Interviewer: The target is a Pseudomonas protein of the nuclear transport factor 2 family: MPIPPDVLIARQIQWDVLVDAYLTQAAKVGDRDAASVFLDRAGVIADGTTIATPQVTTVDEKEGFILLRSVCGNDHYVIANWLASQEHLNACS

The starting design is an antibody Fv: VH: QVQLQQSGPRLVRPSQTLSLTCAISGDSISNSNFIWSWIRQSPSRGLEWLGRTYYQLIWINDYAVSVKSRITVNPDTSRNQFTLQLNSVTPEDTALYYCARSRLFRPPFDIWGQGTLVTVSS VL: QSALTQPASVSGSPGQSITISCTGTSSDVVNLDFLSWYQQHPDKAPKVLLYEVSKRSSGVSSRFSGSKSGNTASLTISGLQAEDQADYHCSSVKSDGIIVFGGGTKLTVL

A model of the two together, with the target as the first chain:
Amino acid sequence: MPIPPDVLIARQIQWDVLVDAYLTQAAKVGDRDAASVFLDRAGVIADGTTIATPQVTTVDEKEGFILLRSVCGNDHYVIANWLASQEHLNACS
Amino acid sequence: QVQLQQSGPRLVRPSQTLSLTCAISGDSISNSNFIWSWIRQSPSRGLEWLGRTYYQLIWINDYAVSVKSRITVNPDTSRNQFTLQLNSVTPEDTALYYCARSRLFRPPFDIWGQGTLVTVSS
Amino acid sequence: QSALTQPASVSGSPGQSITISCTGTSSDVVNLDFLSWYQQHPDKAPKVLLYEVSKRSSGVSSRFSGSKSGNTASLTISGLQAEDQADYHCSSVKSDGIIVFGGGTKLTVL
């Protein structure tokens, strides 16, 4: 699975923490985010796999990218882009 | 406390299907924070990861290349358990089988079942 | 051959320190940054001691420590005690996402 351009851009940002994974096509599902995963730091989850994160909070934002932290505080994820499905389904502009 | 309790037959004949069950207490198998795996241990190969199942809006399965053609791991949400099915067994499948839990995105297995010794012989 | 190589056995006396090695092979790329160590007593399931090389699981004594250098991770047990006699396994992830284990090391406390 090729790495999306937004992930490559987000990866160049100097975050204050080690990023455990980059999320694309992200959408909020309650207090979690559903997304396609890229660059899992441990290599456990294959690139392009759709997952729901653990419960997360937003802890930083840089250059339009959002840093998430799991409620337990052990994992950090970066949202590289959001799913535009509602805009895709509803918006013509 | 989360616990994994295994069950299943201890003797299986060659060419038949090995089938084991791992029941989960203290959490739901559909908790998307966790991954549920089968691992086996034999004197000749040591510990060997076989495959996993986990819930992420749909059920996802991943299997080790060495057994991929013969293995199925099935979740059962109504009974809060998951099963291992290994088809066409040979004596080389004789091993102590474990189920185990890991976190999404993290390799270590932090909770293990008690183990089931399965012998494959005529 | 396993992608992770451990010595078959190690021994030490009570109160001493011992080190168990776990070395990645050149034929398989293993992510040593996510190496875990498990302790397994006879007739018991493995129990995770360390993860991510050096982080201790909850409830694990500070006598257990981990490090890595180059392509080798090490588990050090200081102040060796009789109950440390067990099998020790290292584990990590190959580049294809497959979980692998070392062959195991039997620790004997003399």
């Amino acid at each position: 699975m090729p790495i999306p351009p937004d992930v490559l851009i987000a990866r160049q940002i100097q975050w204050d923490v080690l990023v455990d994974a980059y999320l694309t096509q992200a959408a909020k599902v309650g207090d979690r985010d559903a997304a396609s995963v890229f660059l899992d730091r441990a290599g456990v989850i294959a690139d392009g796999t759709t997952i729901a994160t653990p419960q997360v909070t937003t802890v930083d934002e840089k250059e339009g990218f959002i840093l998430l932290r799991s409620v337990c505080g052990n994992d950090h994820y970066v949202i590289a882009n959001w799913l535009a499905s509602q805009e895709h389904l509803n918006a013509c502009s | 406390q989360v616990q994994l309790q295994q069950s299943g037959p201890r003797l299986v004949r060659p060419s038949q299907t090995l089938s084991l069950t791992c029941a989960i207490s203290g959490d739901s198998i559909s908790n998307s924070n966790f991954i549920w795996s089968w691992i086996r241990q034999s004197p000749s190969r040591g510990l060997e990861w076989l495959g996993r199942t986990y819930y992420q809006l749909i059920w996802i399965n991943d299997y080790a290349v060495s057994v991929k053609s013969r293995i199925t791991v099935n979740p059962d949400t109504s009974r809060n358990q998951f099963t291992l099915q290994l088809n066409s067994v040979t004596p080389e499948d004789t091993a102590l089988y474990y189920c185990a839990r890991s976190r999404l995105f993290r390799p270590p297995f932090d909770i293990w079942g008690q183990g089931t010794l399965v012998t494959v012989s005529s | 051959q396993s992608a992770l190589t451990q010595p078959a056995s190690v021994s030490g006396s009570p109160g001493q320190s011992i080190t168990i090695s776990c070395t990645g092979t050149s034929s398989d790329v293993v992510n040593l940054d996510f190496l875990s160590w498990y302790q397994q007593h006879p007739d018991k399931a493995p129990k995770v001691l360390l993860y991510e090389v050096s982080k201790r699981s909850s409830g694990v004594s500070s006598r257990f420590s981990g490090s890595k250098s180059g392509n080798t991770a090490s588990l050090t047990i200081s102040g060796l005690q009789a109950e440390d006699q067990a099998d020790y396994h290292c584990s990590s992830v190959k580049s294809d996402g497959i979980i692998v284990f070392g062959g195991g090391t039997k620790l004997t406390v003399l």

How does it sit?

Designer: All structures and binding effects here are model predictions, not experimental findings. Numbering is sequential along each chain; H: and L: mark the heavy and light chains, and target residues have no prefix.

H:Phe105 lies against Val37, Asp40, Ile45, Ile51 and Tyr77, with H:Tyr54 and H:Leu104 also meeting Ile45. Around them, CDR-H1 reaches Arg32, CDR-H2 hydrogen-bonds to the target's backbone, H:Arg106 pairs with Asp20 and Asp75, and CDR-L1 covers Arg41 and Ala42.

Interviewer: H:Gln56 contacts Ile51 and hydrogen-bonds to Ala52's backbone, while L:Phe34 rests on Arg41 and Ala42. Does H:Q56Y with L:F34Q compromise recognition?

Designer: Yes, predicted recognition suffers badly. No reliable binding pose emerges, and neither substitution can be singled out.

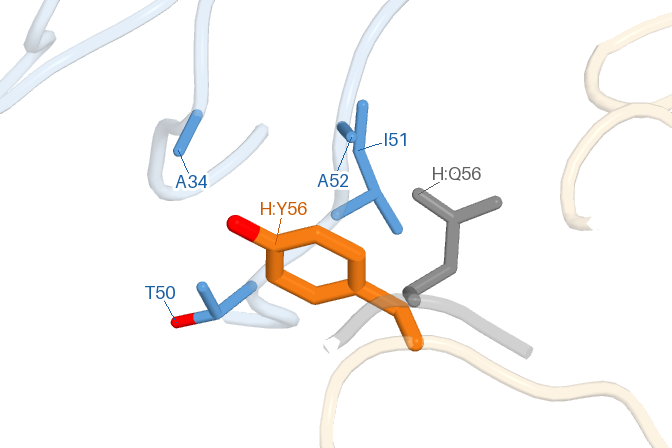
H:Q56Y near Thr50, Ile51 and Ala52, with the old side chain gray, the new one orange and target residues blue. Dashes in these pictures mark polar contacts in a single prediction; the text counts only contacts that most of the models share.

Interviewer: H:Leu57 only grazes Thr50. Would the H:L57F variant outcompete its parent?

Designer: Yes, it is predicted to, and it becomes the parent. The ring lies against Ala34, Thr50, Ile51 and Ala52, probably covering strand surface that leucine leaves exposed.

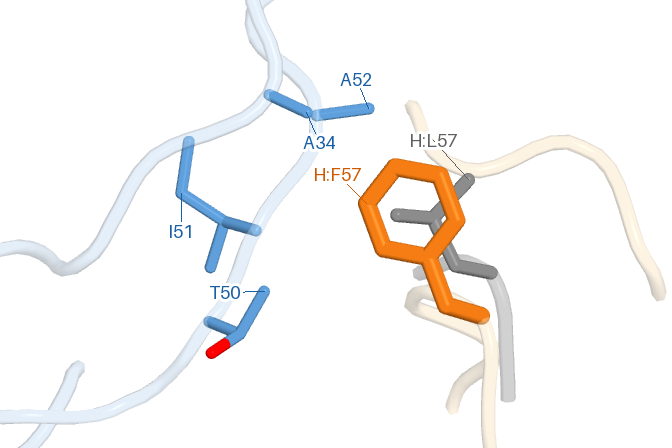
H:L57F beside Ala34, Thr50, Ile51 and Ala52.

Interviewer: L:Glu52, in CDR-L2, brushes Arg41. Briefly, how does L:E52L change binding?

Designer: It erodes predicted binding. Leucine meets Asn74, L:Asp33 pairs with Arg41 and L:Val93 meets Ala42, but H:Phe105 loses contact with Ala21 and H:Pro107 with Val44. That CDR-H3 packing may matter more than the gains.

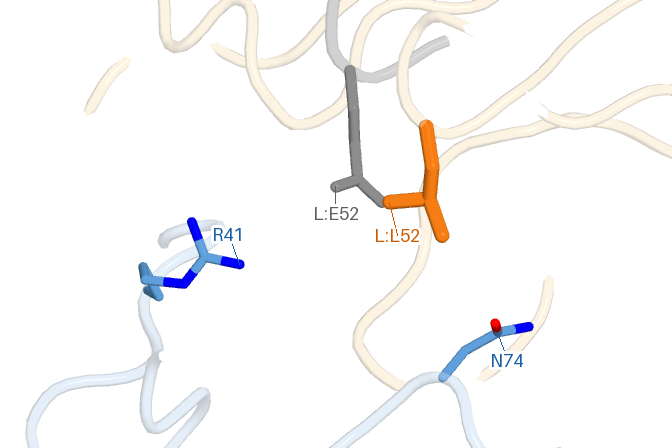
L:E52L with Arg41 and Asn74.

Interviewer: H:Leu104 rests on Ile45, and L:Val93, in CDR-L3, skims Ala42, Gly43 and Val44. What's the likely effect of H:L104S plus L:V93Y?

Designer: Likely a large loss, with no dependable pose predicted. Serine may uncover Ile45, or tyrosine may crowd the target's loop.

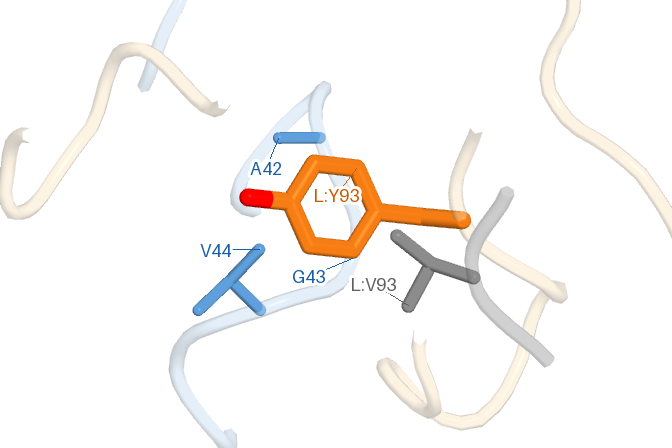
L:V93Y beside Ala42, Gly43 and Val44.

Interviewer: H:Ile35 lightly touches Val44 and Ile45, and H:Gln56 holds Ile51 and Ala52. Does H:I35V with H:Q56T compromise recognition?

Designer: Yes, severely in the model, which finds no convincing pose. Both variants replacing H:Gln56 fare badly, suggesting its backbone hydrogen bond matters, though each carries a second substitution.

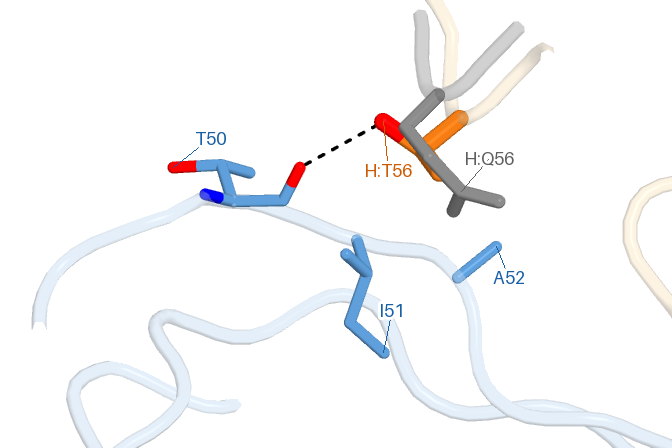
H:Q56T beside Thr50, Ile51 and Ala52.

Interviewer: H:Phe57 covers Ala34 and Thr50 through Ala52. Would H:F57Q outcompete the parent?

Designer: No, it is expected to lose. Glutamine merely brushes Ala34 and Thr50, supporting the idea that this patch prefers a broad nonpolar face.

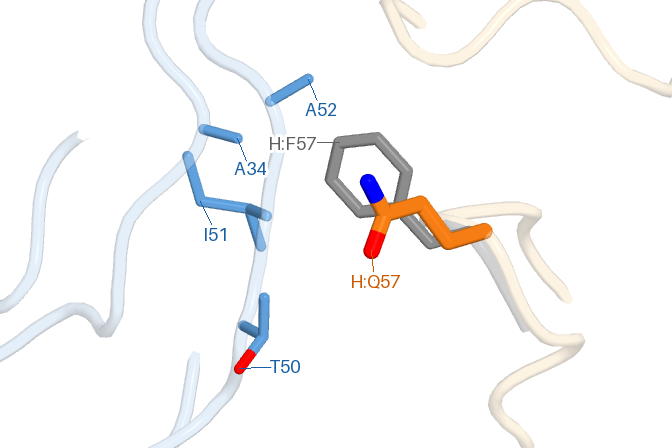
H:F57Q with Ala34, Thr50, Ile51 and Ala52.

Interviewer: H:Asn33 hydrogen-bonds to Arg32, and H:Ile60 skims Thr49 and Thr50. How do H:N33D and H:I60L together change binding?

Designer: They boost predicted binding, and both carry forward. Aspartate forms a salt bridge with Arg32, while leucine stays as peripheral as isoleucine. Charge pairing is the likelier cause, but this variant doesn't isolate it.

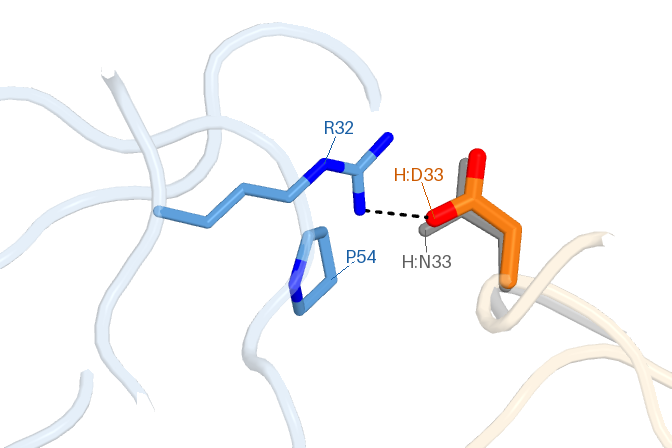
H:N33D near Arg32 and Pro54.

Interviewer: L:Phe34 lies against Arg41 and Ala42. What's the likely effect of L:F34E?

Designer: Likely no real change in computed binding, so the parent stays. Glutamate keeps the Ala42 contact, and both it and L:Glu52 form salt bridges with Arg41. These may only repay the lost ring packing and the cost of drawing charges out of water.

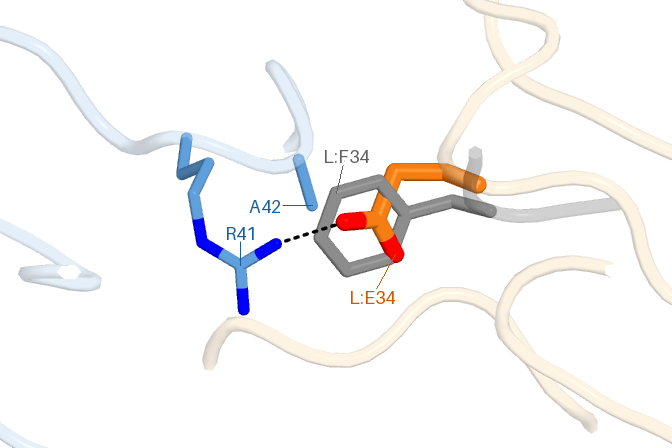
L:F34E beside Arg41 and Ala42.

Interviewer: H:Phe57 spans the patch around Ile51, and L:Asn31 hydrogen-bonds to Arg41's backbone. Does H:F57Q with L:N31D compromise recognition?

Designer: Yes, predicted recognition falls sharply. Glutamine just grazes Ala34, and aspartate makes no lasting contact. H:F57Q alone costs less, albeit in an earlier parent, so losing the asparagine's hydrogen bond probably adds harm.

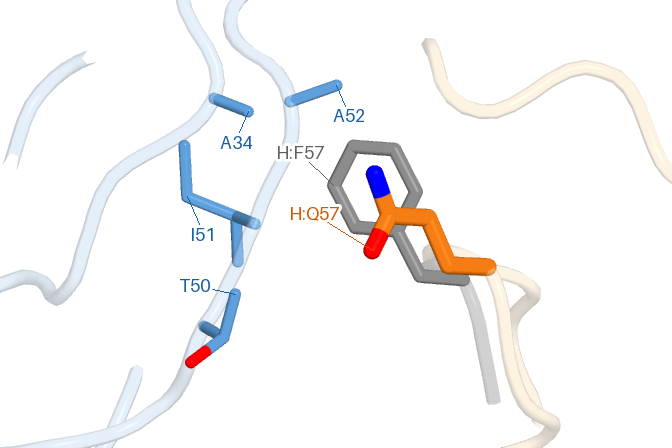
H:F57Q near Ala34, Thr50, Ile51 and Ala52.

Interviewer: L:Val93 sits at the fringe of Ala42, Gly43 and Val44. Would L:V93R outcompete the parent?

Designer: No, it is predicted to lose heavily. Arginine presses against Gly43 and Val44, and H:Phe105 gains Pro54, so the contacts don't explain it. Perhaps a long, charged side chain is costly to accommodate beside this loop.

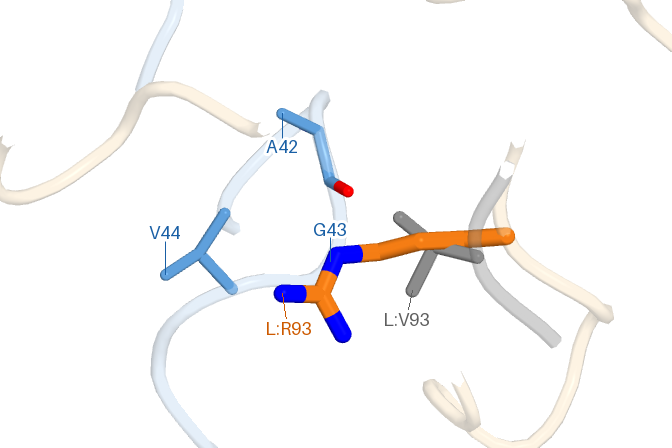
L:V93R with Ala42, Gly43 and Val44.

Interviewer: H:Phe105 nestles among Ala21, Val37, Asp40, Ile45, Ile51 and Tyr77. How does H:F105W change binding?

Designer: It greatly erodes modelled binding. Tryptophan keeps those neighbours, but H:Tyr54 loses Ile45, and H:Pro107 loses Ala42 and Val44. New links from L:Asp33 to Arg41 and between the L:Gly97 and Gly43 backbones don't compensate. The larger ring may push the surrounding interface apart.

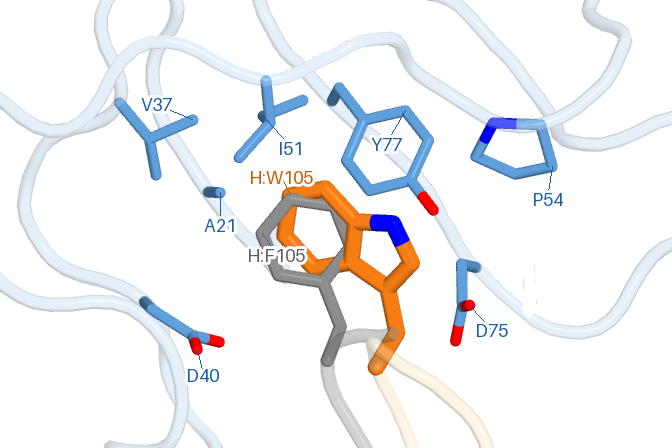
H:F105W among Ala21, Val37, Asp40, Ile51 and Tyr77.

Interviewer: H:Phe105 occupies that same pocket, and H:Phe57 covers Ala34 and Thr50 through Ala52. What's the likely effect of H:F57M plus H:F105Y?

Designer: Likely a large loss, and the model cannot place the antibody with confidence. Burying tyrosine's hydroxyl could be costly, as could trading a flat ring for flexible methionine.

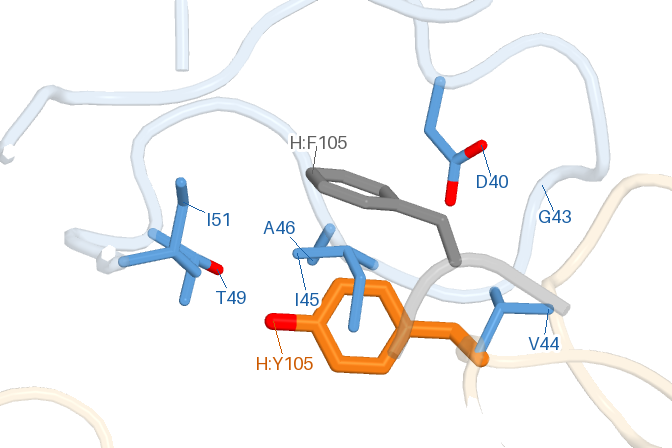
H:F105Y, laid onto the parent's pose, near Asp40, Val44, Ile45 and Ile51.

Interviewer: In the current parent, H:Ser32 only brushes Arg32 and Ala52. Does H:S32T compromise recognition?

Designer: No, predicted recognition improves, making this the parent. Threonine settles against Ala52, probably through its extra methyl group, while keeping a hydroxyl for hydrogen bonding.

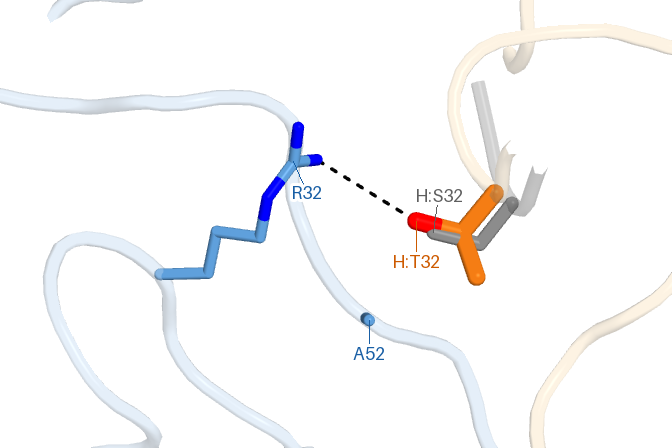
H:S32T beside Arg32 and Ala52.

Interviewer: H:Arg106 now pairs with Asp75 but lies near the similarly charged Arg41, and H:Pro108 has no stable target contact. Would H:R106K with H:P108E outcompete the parent?

Designer: Yes, it is expected to, and both are kept. Lysine bridges Asp20 and Asp75, L:Asn31 gains a hydrogen bond to Ala42's backbone, and the glutamate makes no lasting contact. Less repulsion from Arg41 may help, though glutamate could contribute through overall charge or loop shape.

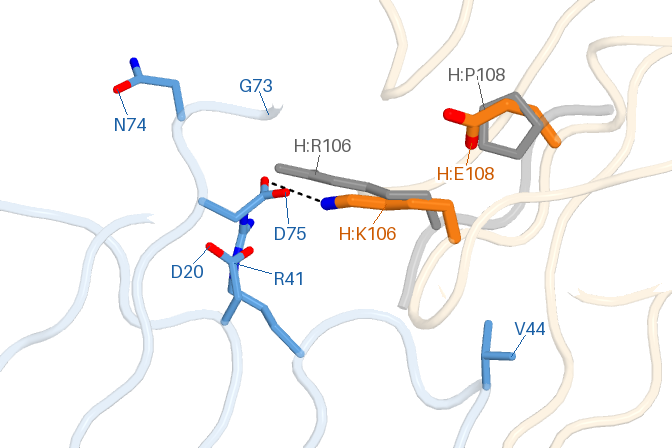
H:R106K and H:P108E with Asp20, Arg41, Asn74 and Asp75.

Interviewer: H:Asp33 pairs with Arg32, and H:Arg52 hydrogen-bonds to Val44's backbone. How do H:D33L and H:R52L change binding?

Designer: They erode predicted binding. H:Leu33 meets Pro54, while H:Leu52 finds no steady partner. L:Asp33 pairs with Arg41, but H:Thr32 loses Ala52 and L:Asn31 loses Ala42. The new contacts seem a poor trade for the original polar ones.

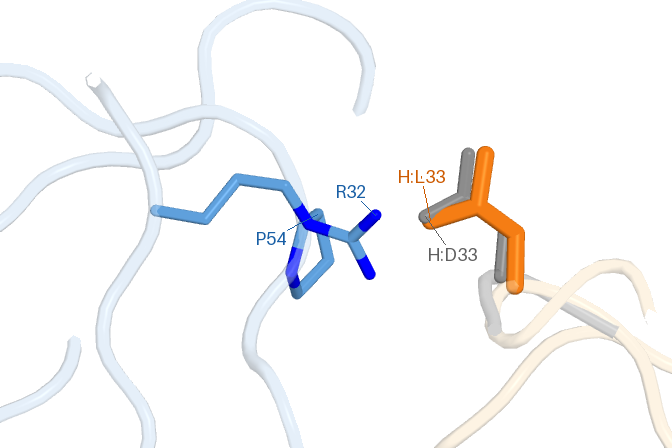
H:D33L near Arg32 and Pro54.

Interviewer: Which design comes out best?

Designer: The one carrying H:S32T, H:N33D, H:L57F, H:I60L, H:R106K and H:P108E, with its light chain unchanged. It has a confidently modelled interface and is predicted to bind far better than the start: VH: QVQLQQSGPRLVRPSQTLSLTCAISGDSISNTDFIWSWIRQSPSRGLEWLGRTYYQFIWLNDYAVSVKSRITVNPDTSRNQFTLQLNSVTPEDTALYYCARSRLFKPEFDIWGQGTLVTVSS VL: QSALTQPASVSGSPGQSITISCTGTSSDVVNLDFLSWYQQHPDKAPKVLLYEVSKRSSGVSSRFSGSKSGNTASLTISGLQAEDQADYHCSSVKSDGIIVFGGGTKLTVL

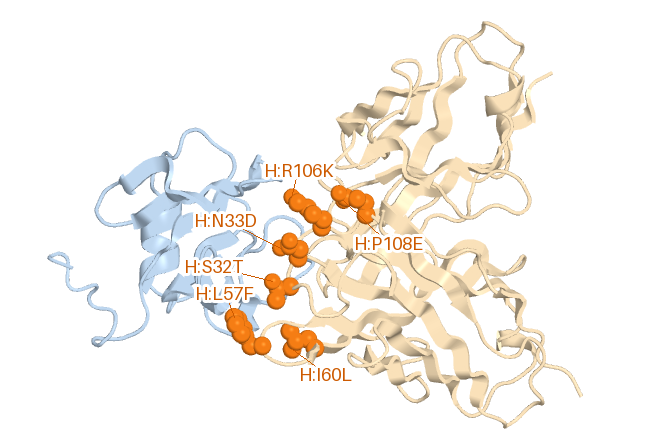
The whole final complex, with the target pale blue, the binder pale orange and side chains that differ from the start as orange spheres.

Interviewer: What does this target want from a binder?

Designer: The predictions favor a closely fitted nonpolar core: H:Phe105 in the pocket around Val37 and Ile51, H:Phe57 on the neighbouring strands, and H:Tyr54 and H:Leu104 over Ile45.

At the rim, they favor a small threonine at H:32 against Ala52 and matched charges, with H:Asp33 facing Arg32 and H:Lys106 facing Asp20 and Asp75. They also favor keeping H:Arg52, H:Gln56 and L:Asn31, which hydrogen-bond to the target's backbone. The evidence for those charges and backbone bonds comes from paired substitutions, so it is less certain.

They argue against enlarging H:Phe105, putting glutamine at H:57 or leucine at L:52, and adding bulk at L:93. Extra salt bridges to Arg41 come with no predicted gain in any variant that forms them.